A tryptophan on a helix is the most distinctive residue of the site, which lies on a DUF4274 domain-containing protein from Acinetobacter. Around it the surface is mostly greasy, with several acidic residues nearby. The structures here, and every statement about binding, come from computation; nothing was measured at the bench.

Target sequence: MQQLELLIQFVWSEYLHQASSEDLYQSVISCNWDSNNQLLDWIIQDQTVDRAVLLAVYWMSDPTFAKQYLNRDEFLAKDSWYVNTFDFIENLEEKYIRGFWYKNEIAFNPAHDQDGIDWTMTYDKSKVLRPIPEQMCIALAGKKNVSQCRFSGRSDGVMEL

The starting binder was an 84-residue minibinder, with one long helix and a sheet facing the target.

Starting binder sequence: GRFIPQPPTARERRFLERLRRKLEERARRFFGDRARAEIHEYPGMTEIILRVDGRPVLQVMLVTGEHEKYFRAREIPAEEWGRR

The predicted pose of the binder on its target:
Amino acid sequence: MQQLELLIQFVWSEYLHQASSEDLYQSVISCNWDSNNQLLDWIIQDQTVDRAVLLAVYWMSDPTFAKQYLNRDEFLAKDSWYVNTFDFIENLEEKYIRGFWYKNEIAFNPAHDQDGIDWTMTYDKSKVLRPIPEQMCIALAGKKNVSQCRFSGRSDGVMEL
Amino acid sequence: GRFIPQPPTARERRFLERLRRKLEERARRFFGDRARAEIHEYPGMTEIILRVDGRPVLQVMLVTGEHEKYFRAREIPAEEWGRR
Repeated sequence: MQQLELLIQFVWSEYLHQASSEDLYQSVISCNWDSNNQLLDWIIQDQTVDRAVLLAVYWMSDPTFAKQYLNRDEFLAKDSWYVNTFDFIENLEEKYIRGFWYKNEIAFNPAHDQDGIDWTMTYDKSKVLRPIPEQMCIALAGKKNVSQCRFSGRSDGVMEL
Repeated sequence: GRFIPQPPTARERRFLERLRRKLEERARRFFGDRARAEIHEYPGMTEIILRVDGRPVLQVMLVTGEHEKYFRAREIPAEEWGRR
């Protein structure tokens, strides 16, 4: 119902106005990606969101999906059902590189996250037609380490309440 | 490891009560006095339920655990209304 959609947008706006960078980071890494497009749609439009949130979302979104196609026209001809996912990944990447998000309080290294995962080596480079830009591989040296392990992993970072 | 519930912080409780009130006010612009928002706190999860004509149509949820925290807002589909 359209009224309920507006209320959901209102609720997210209220949350985003007061959520810390740490709260947002924990939310994106803890969420079920298939059911959380409202959060993703909001963070991609708000330039005050921490860059670590966006970079983590980028690498967790399987960015090689869009890279399997030469361009958007080829994608539409072959896989148009997933156009929202394609556009989300490509839009996030473009905005990130041009500096749309400027804030960086949280440390995040795509090649060695706090669980030891190297996201930059988890995709099959032979299957992509376009490279992931080097700018997306640069570690963010924020002063805060955020605990986000769901599996009893340990974090030595400072927890914000 | 298992989810280890934590209560919301005092700041989070204040935010959620303020949000409950604002959500109710905003919903009443569409539905009038038929809209009512209620808040429920459980171990590791606090929710706001918006009811219209007694039917639970929208859920806002804050999950708080020792190592995880997340926020959700979703429409409650009609097949779930009998469980609330």

The tryptophan is target Trp12. In the starting model, binder Phe71 and Ala73 on strand 4 touched it and neighboring Val11, and Phe71 also reached target Tyr15. From helix 1, binder Phe15, Leu19, Lys22, Leu23 and Phe30 covered target residues between Gln3 and Gln18, with Lys22 forming a salt bridge to target Glu14. Binder Tyr70 lay against target Ser27 and Ser30, and binder Glu75 against target Leu4. Each design below was built on the working design, meaning the best so far, and compared with it.

The first design carried a single mutation on helix 1, L19H. Given L19H, the model would expect binding that was diminished, so the starting binder remained the working design. Leu19 had rested on target Val11 and Glu14; His19 kept Glu14, gained Tyr15 and lost Val11. A likely reason is that the more polar histidine ring is a poorer partner for greasy Val11. The predicted pose also shifted, which blurs the comparison.

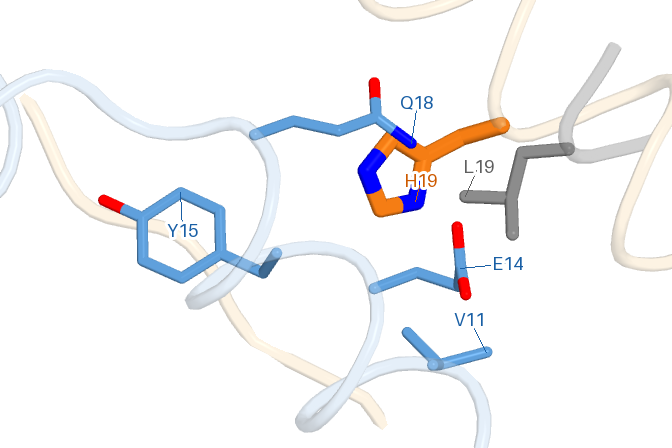
Close-up of L19H, with the old side chain in gray, the new one in orange and target residues Val11, Glu14, Tyr15 and Gln18 in blue. Each close-up shows one of several predicted models, with close polar atoms joined by dashes; the text goes by what most predictions agree on, which may be fewer bonds.

The next design joined a helix 1 mutation to one on strand 4, R26K/A73F. The model said that R26K/A73F left the interface with the target about intact, and the working design did not change. Lys26 stayed on target Phe10, as Arg26 had. Phe73 kept Trp12 and gained Ile8, but gave up the contact Ala73 had made with Val11. The larger ring thus appeared to trade one greasy contact for another.

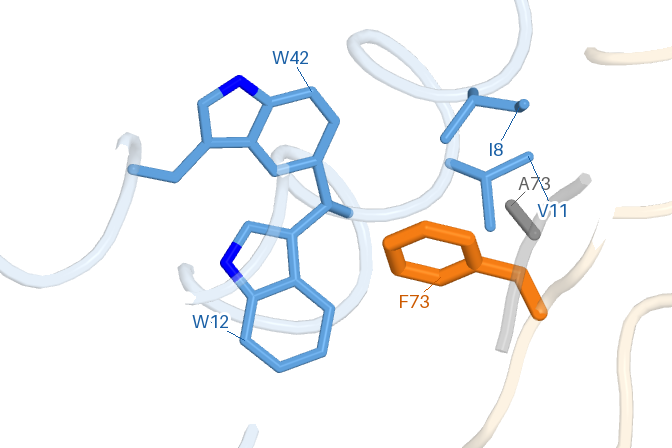
Close-up of A73F, with target residues Ile8, Val11, Trp12 and Trp42.

F31M/E68F followed, the first mutation on helix 1 and the second in the loop before strand 4. The interface score for F31M/E68F against the target was likely about equal to that of the working design, which was retained. Met31 held target Gln3 and Leu4 but lost Phe31's contact with Met1. Glu68 had made only slight contact with target Arg150, whereas Phe68 lay against Ser30, Cys149 and Phe151. These added contacts brought no clear predicted gain.

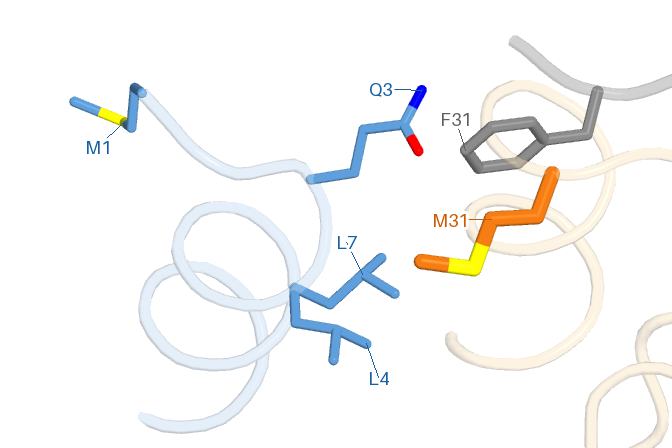
Close-up of F31M, with target residues Met1, Gln3, Leu4 and Leu7.

The following design combined F15H on helix 1 with E68Q in the same loop. Given F15H/E68Q, the model would expect binding that was roughly unaltered, and the mutations were not carried forward. Phe15 had covered target Glu14, Tyr15 and Gln18, while His15 kept only a light touch on Gln18. Gln68 gained Ser30. The pose shifted and new polar contacts appeared elsewhere, including a salt bridge from binder Glu12 to target Arg150, which may have offset the loss.

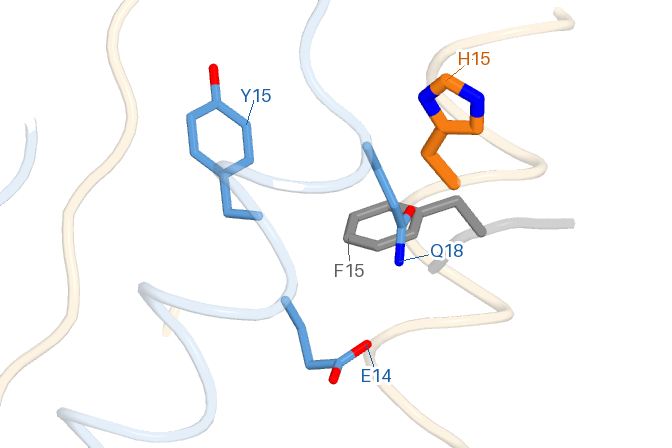
Close-up of F15H, with target residues Glu14, Tyr15 and Gln18.

K22H/H67K paired helix 1 with the loop before strand 4. The model said that K22H/H67K left the interface with the target about intact, so the working design stood. Lys22 had touched target Phe10 and formed the salt bridge with Glu14; His22 kept Phe10 but not the salt bridge. At position 67, the lysine's backbone formed a hydrogen bond to target Gln26. Binder Phe3 also gained target Leu161, so the cost of losing the salt bridge could not be read alone.

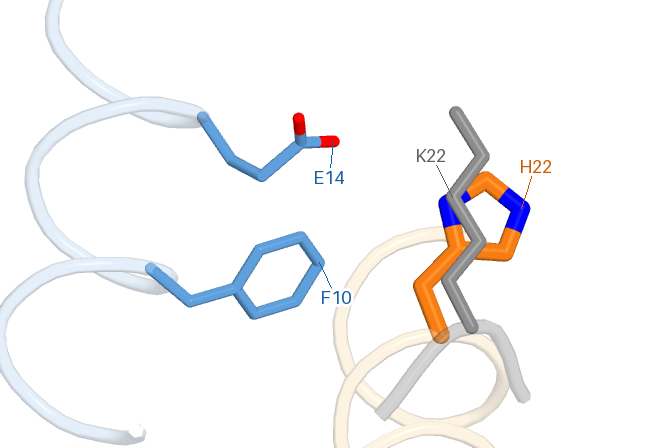
Close-up of K22H, with target residues Phe10 and Glu14.

L19F/F71H then altered two neighbors of the tryptophan patch, one on helix 1 and one on strand 4. The interface score for L19F/F71H against the target was likely worse than that of the working design, which was kept. Phe19 held Val11 and Glu14 and added Tyr15. His71 kept Trp12 and Tyr15, with a new hydrogen bond to Tyr15, but lost Val11. One plausible reason is that the polar ring suited this greasy patch less well than phenylalanine, although the pose shifted and the two mutations were not separated.

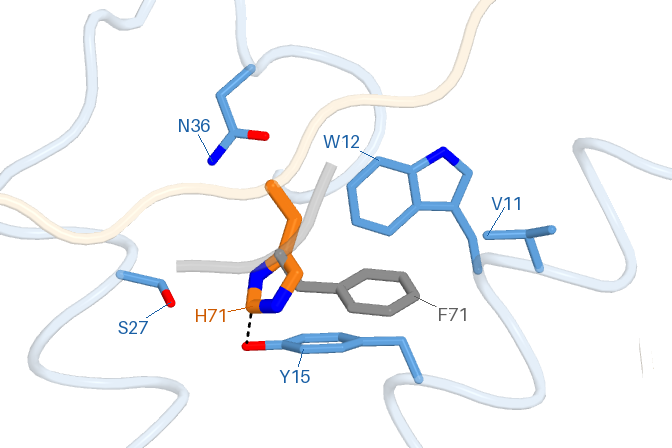
Close-up of F71H, with target residues Val11, Trp12, Tyr15, Ser27 and Asn36.

The next design carried M61R on strand 3 and A73I on strand 4. Given M61R/A73I, the model would expect binding that was improved, and this became the working design. Neither Met61 nor Arg61 made a steady contact with the target. Ile73 kept Ala73's contacts with Val11 and Trp12 and added Ile8. The larger aliphatic side chain probably covered more of the greasy surface, but the pose shifted and M61R was never tested apart, so the credit remains shared.

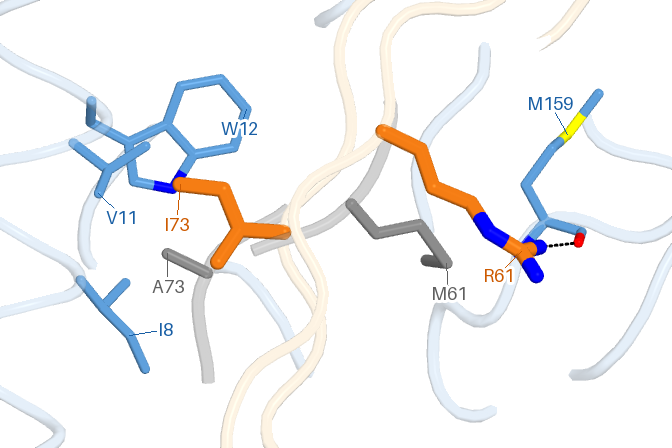
Close-up of A73I and M61R, with target residues Ile8, Val11, Trp12 and Met159.

R26L, on helix 1, was made alone. The model said that R26L left the interface with the target about intact, and the mutation was not carried forward. Arg26 had lain against target Phe10; Leu26 kept that contact and added Leu7. Both target residues are nonpolar, so leucine was a reasonable fit, yet the charged side chain appeared to serve about as well.

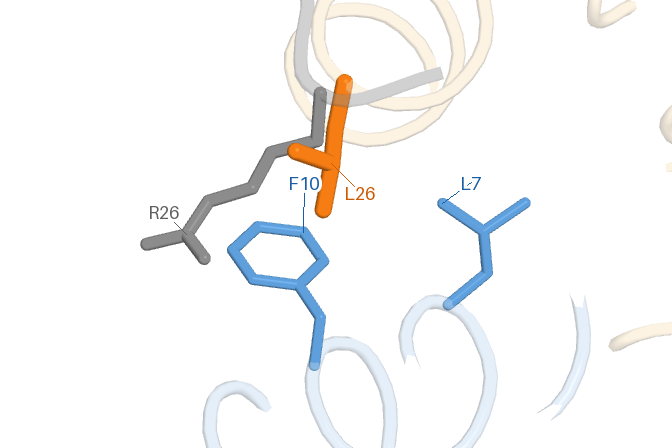
Close-up of R26L, with target residues Leu7 and Phe10.

H67Y/F71I changed the loop before strand 4 and the strand itself. The interface score for H67Y/F71I against the target was likely worse than that of the working design, which was retained. The backbone hydrogen bonds from position 67 to target Gln26 and from position 71 to target Ser27 both survived. Ile71 kept Trp12 and Tyr15 but lost Phe71's contact with Val11. The pose shifted, and these modest changes do not settle why the prediction fell.

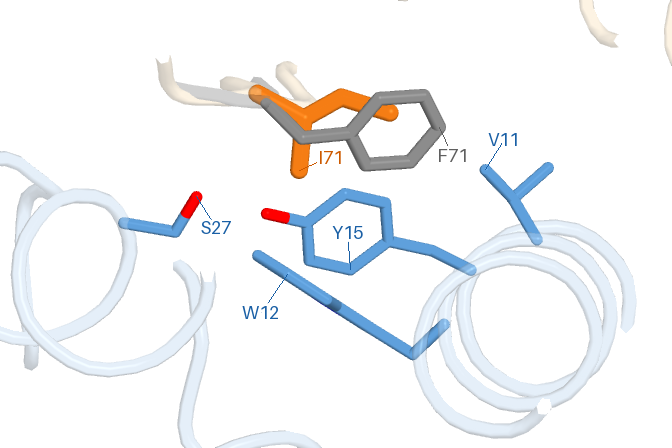
Close-up of F71I, with target residues Val11, Trp12, Tyr15 and Ser27.

F15G/I73M came next, on helix 1 and strand 4. Given F15G/I73M, the model would expect binding that was severely diminished, and the working design stayed as it was. Gly15 made no steady contact where Phe15 had covered Glu14, Tyr15 and Gln18. Met73 kept all three of Ile73's contacts, with Ile8, Val11 and Trp12. The contacts therefore point toward the missing side chain at position 15, although the pose moved and neither mutation was isolated.

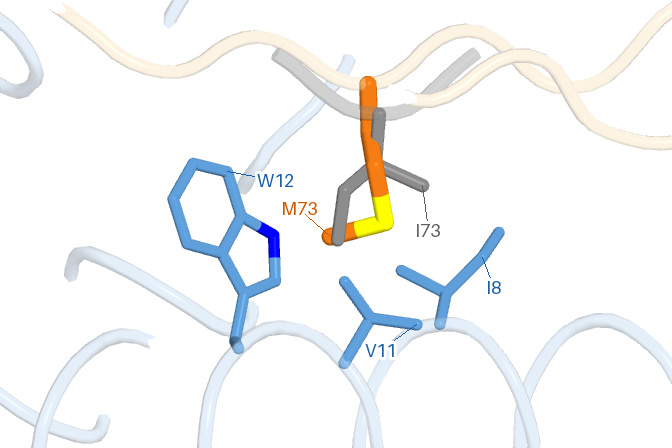
Close-up of I73M, with target residues Ile8, Val11 and Trp12.

R26K/L58F placed one mutation on helix 1 and one on strand 3. The model said that R26K/L58F left the interface with the target about intact, so neither was carried forward. Lys26 again stayed on Phe10. Leu58 had touched only target Ile8, whereas Phe58 reached Leu4, Leu7, Ile8 and Val11. Wider greasy contact was not matched by a clear predicted gain, and the contacts do not show why.

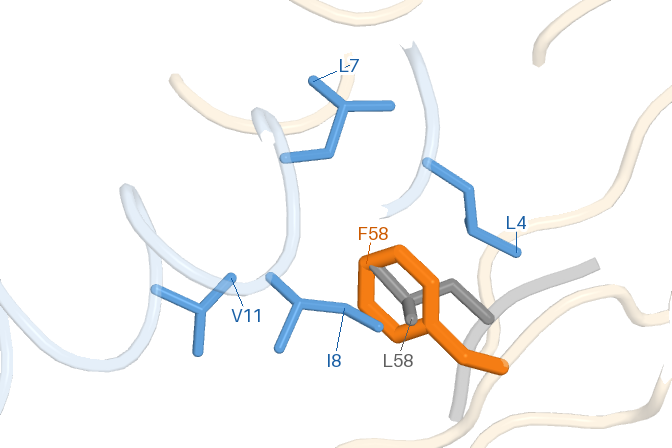
Close-up of L58F, with target residues Leu4, Leu7, Ile8 and Val11.

The next design combined L19D on helix 1 with R72F on strand 4. The interface score for L19D/R72F against the target was likely far worse than that of the working design, which was kept. Asp19 made only weak contact with Phe10, Val11 and Glu14. Arg72 had formed hydrogen bonds to target Ser30, at both its side chain and its backbone, and Phe72 lost them. A negative charge beside greasy Val11 and acidic Glu14 was probably unfavorable, but the pose shifted and the two losses could not be separated.

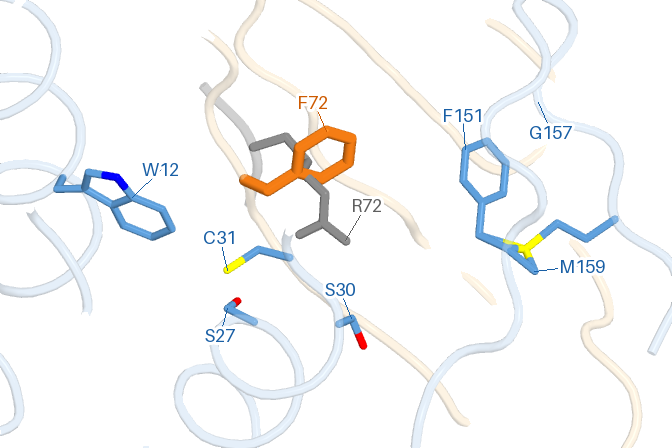
Close-up of R72F, with target residues Trp12, Ser27, Ser30, Cys31, Phe151, Gly157 and Met159.

V63S/E75D altered strands 3 and 4. Given V63S/E75D, the model would expect binding that was diminished, and the working design did not change. Position 63 made no steady target contact with either residue. Glu75 had lain against target Leu4; the shorter Asp75 touched Ile8 instead. That exchange does not clearly explain the result.

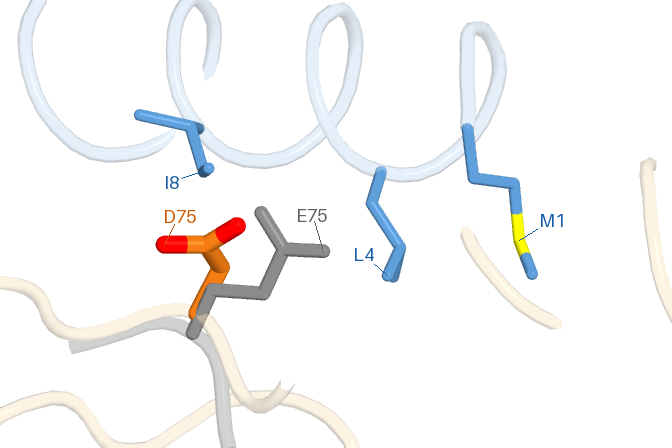
Close-up of E75D, with target residues Met1, Leu4 and Ile8.

Y70F/F71L changed two adjacent residues on strand 4. The model said that Y70F/F71L strengthened the interface with the target, and this became the working design. Tyr70 had touched Gln26, Ser27 and Cys149; Phe70 kept the first two, lost Cys149 and gained Ser30 and Phe151. Leu71 kept Trp12, Tyr15 and the backbone hydrogen bond to Ser27, though not Val11. The less polar ring at position 70 may have suited Phe151 better, but the gain belongs to the pair.

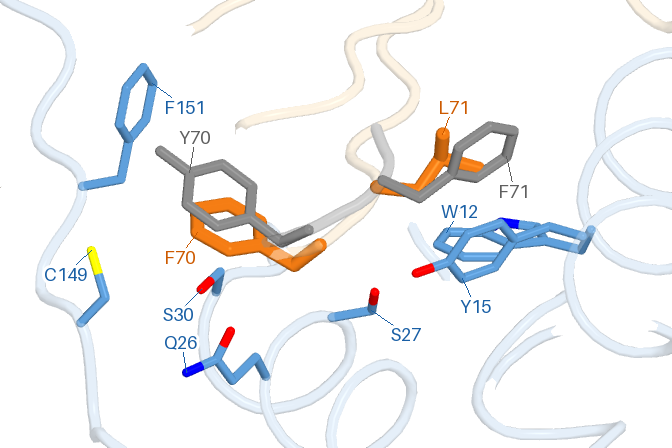
Close-up of Y70F and F71L, with target residues Trp12, Tyr15, Gln26, Ser27, Ser30, Cys149 and Phe151.

L62G/F70L affected strand 3 and strand 4. The interface score for L62G/F70L against the target was likely far worse than that of the working design, which was retained. Leu62 had made only slight contact with Tyr15, and Gly62 made none. Leu70 lost most of Phe70's contacts, leaving weak ones to Tyr15 and Ser27, and the backbone hydrogen bond from Leu71 to Ser27 disappeared. The pose shifted, so the damage cannot be assigned to one mutation.

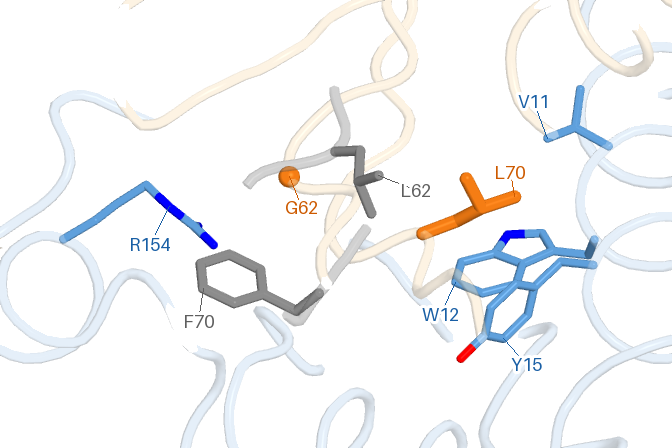
Close-up of F70L and L62G, with the old binder laid onto the new pose and target residues Val11, Trp12, Tyr15 and Arg154.

F15Y/F70I returned to helix 1 and strand 4. Given F15Y/F70I, the model would expect binding that was roughly unaltered, and the mutations were not carried forward. Tyr15 of the binder kept target Gln18 but lost Glu14 and the target's own Tyr15. Ile70 held Gln26, Ser27 and Phe151, exchanging Ser30 for Cys149. Its nonpolar side chain apparently remained compatible with this pocket.

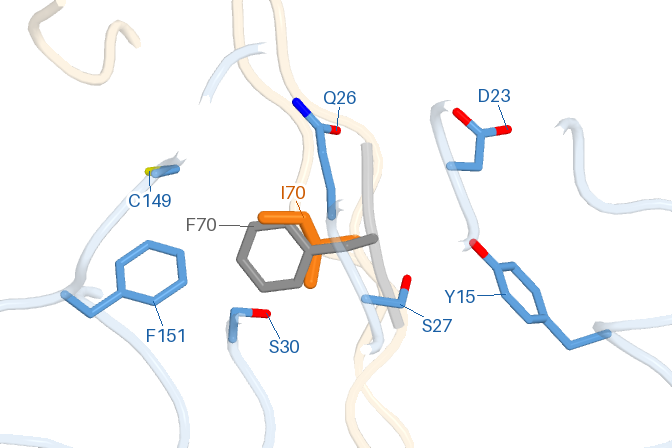
Close-up of F70I, with target residues Tyr15, Asp23, Gln26, Ser27, Ser30, Cys149 and Phe151.

E75R, on strand 4, was made alone. The model said that E75R strengthened the interface with the target, and this became the working design. Glu75 had touched only Leu4. Arg75 kept that contact, added Ile8 and Ser35, formed a salt bridge with Glu5 and made a side-chain hydrogen bond to the backbone of Ser35. The reversal of charge, which suits acidic Glu5, is the likely reason.

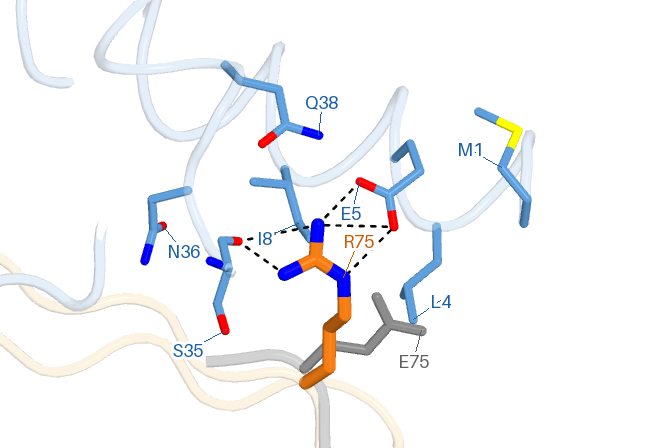
Close-up of E75R, with target residues Met1, Leu4, Glu5, Ile8, Ser35, Asn36 and Gln38.

I73L, also on strand 4, was another single mutation. The interface score for I73L against the target was likely about equal to that of the working design, which was kept. Leu73 retained Ile8, Val11 and Trp12 but lost the backbone hydrogen bond to target Asn36. Similar greasy contact probably accounts for the similar prediction.

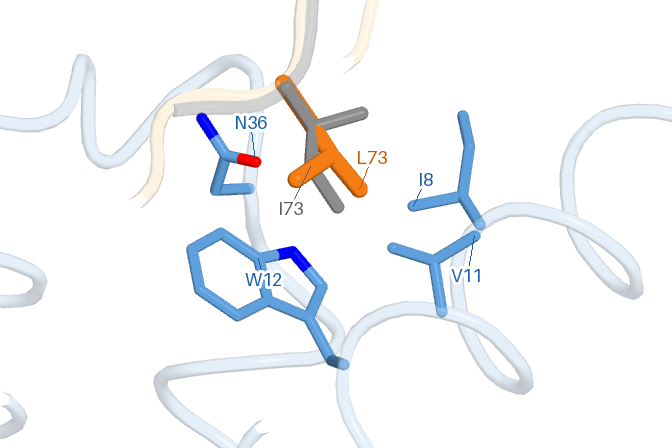
Close-up of I73L, with target residues Ile8, Val11, Trp12 and Asn36.

The best design overall was therefore the one that gained E75R, which also carried M61R, A73I, Y70F and F71L. It was predicted to bind far better than the starting binder, with a confidently modeled interface.

Final binder sequence: GRFIPQPPTARERRFLERLRRKLEERARRFFGDRARAEIHEYPGMTEIILRVDGRPVLQVRLVTGEHEKFLRIRRIPAEEWGRR

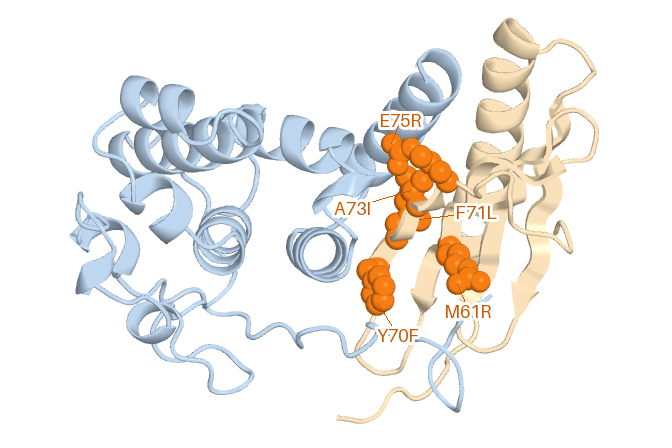
The whole final complex, with the target in pale blue, the binder in pale orange and the side chains that differ from the start as orange spheres.

For this target, the predictions favor a greasy center with charge at its edges. Position 73 should carry a medium-sized aliphatic side chain over Ile8, Val11 and Trp12: isoleucine and leucine looked equivalent there, while phenylalanine, tested with R26K, brought no clear gain. Position 19 is best left as leucine. Histidine alone was predicted to be worse, and the designs with phenylalanine or aspartate also fell, though each had a second mutation.

Position 71 favors leucine over Trp12 and Tyr15, with the caution that it was tested beside Y70F; histidine and isoleucine appeared only in weaker pairs. Position 70 favors phenylalanine near Ser27 and Phe151. Isoleucine seemed tolerable, but leucine appeared in a pair that failed badly. Position 15 seems to need a ring, since histidine and tyrosine appeared in designs that held level and glycine in one that dropped sharply.

The clearest lesson on charge is at position 75, where arginine, tested alone, was favored beside Glu5 and aspartate appeared in a weaker pair. Lysine at position 22 can pair with Glu14, although losing that salt bridge alongside H67K carried no clear penalty. Position 26 is permissive: arginine, lysine and leucine all rested on Phe10 with similar predictions. What the predictions advise against is an acid or a polar ring at position 19, and the loss of the side chain at position 15.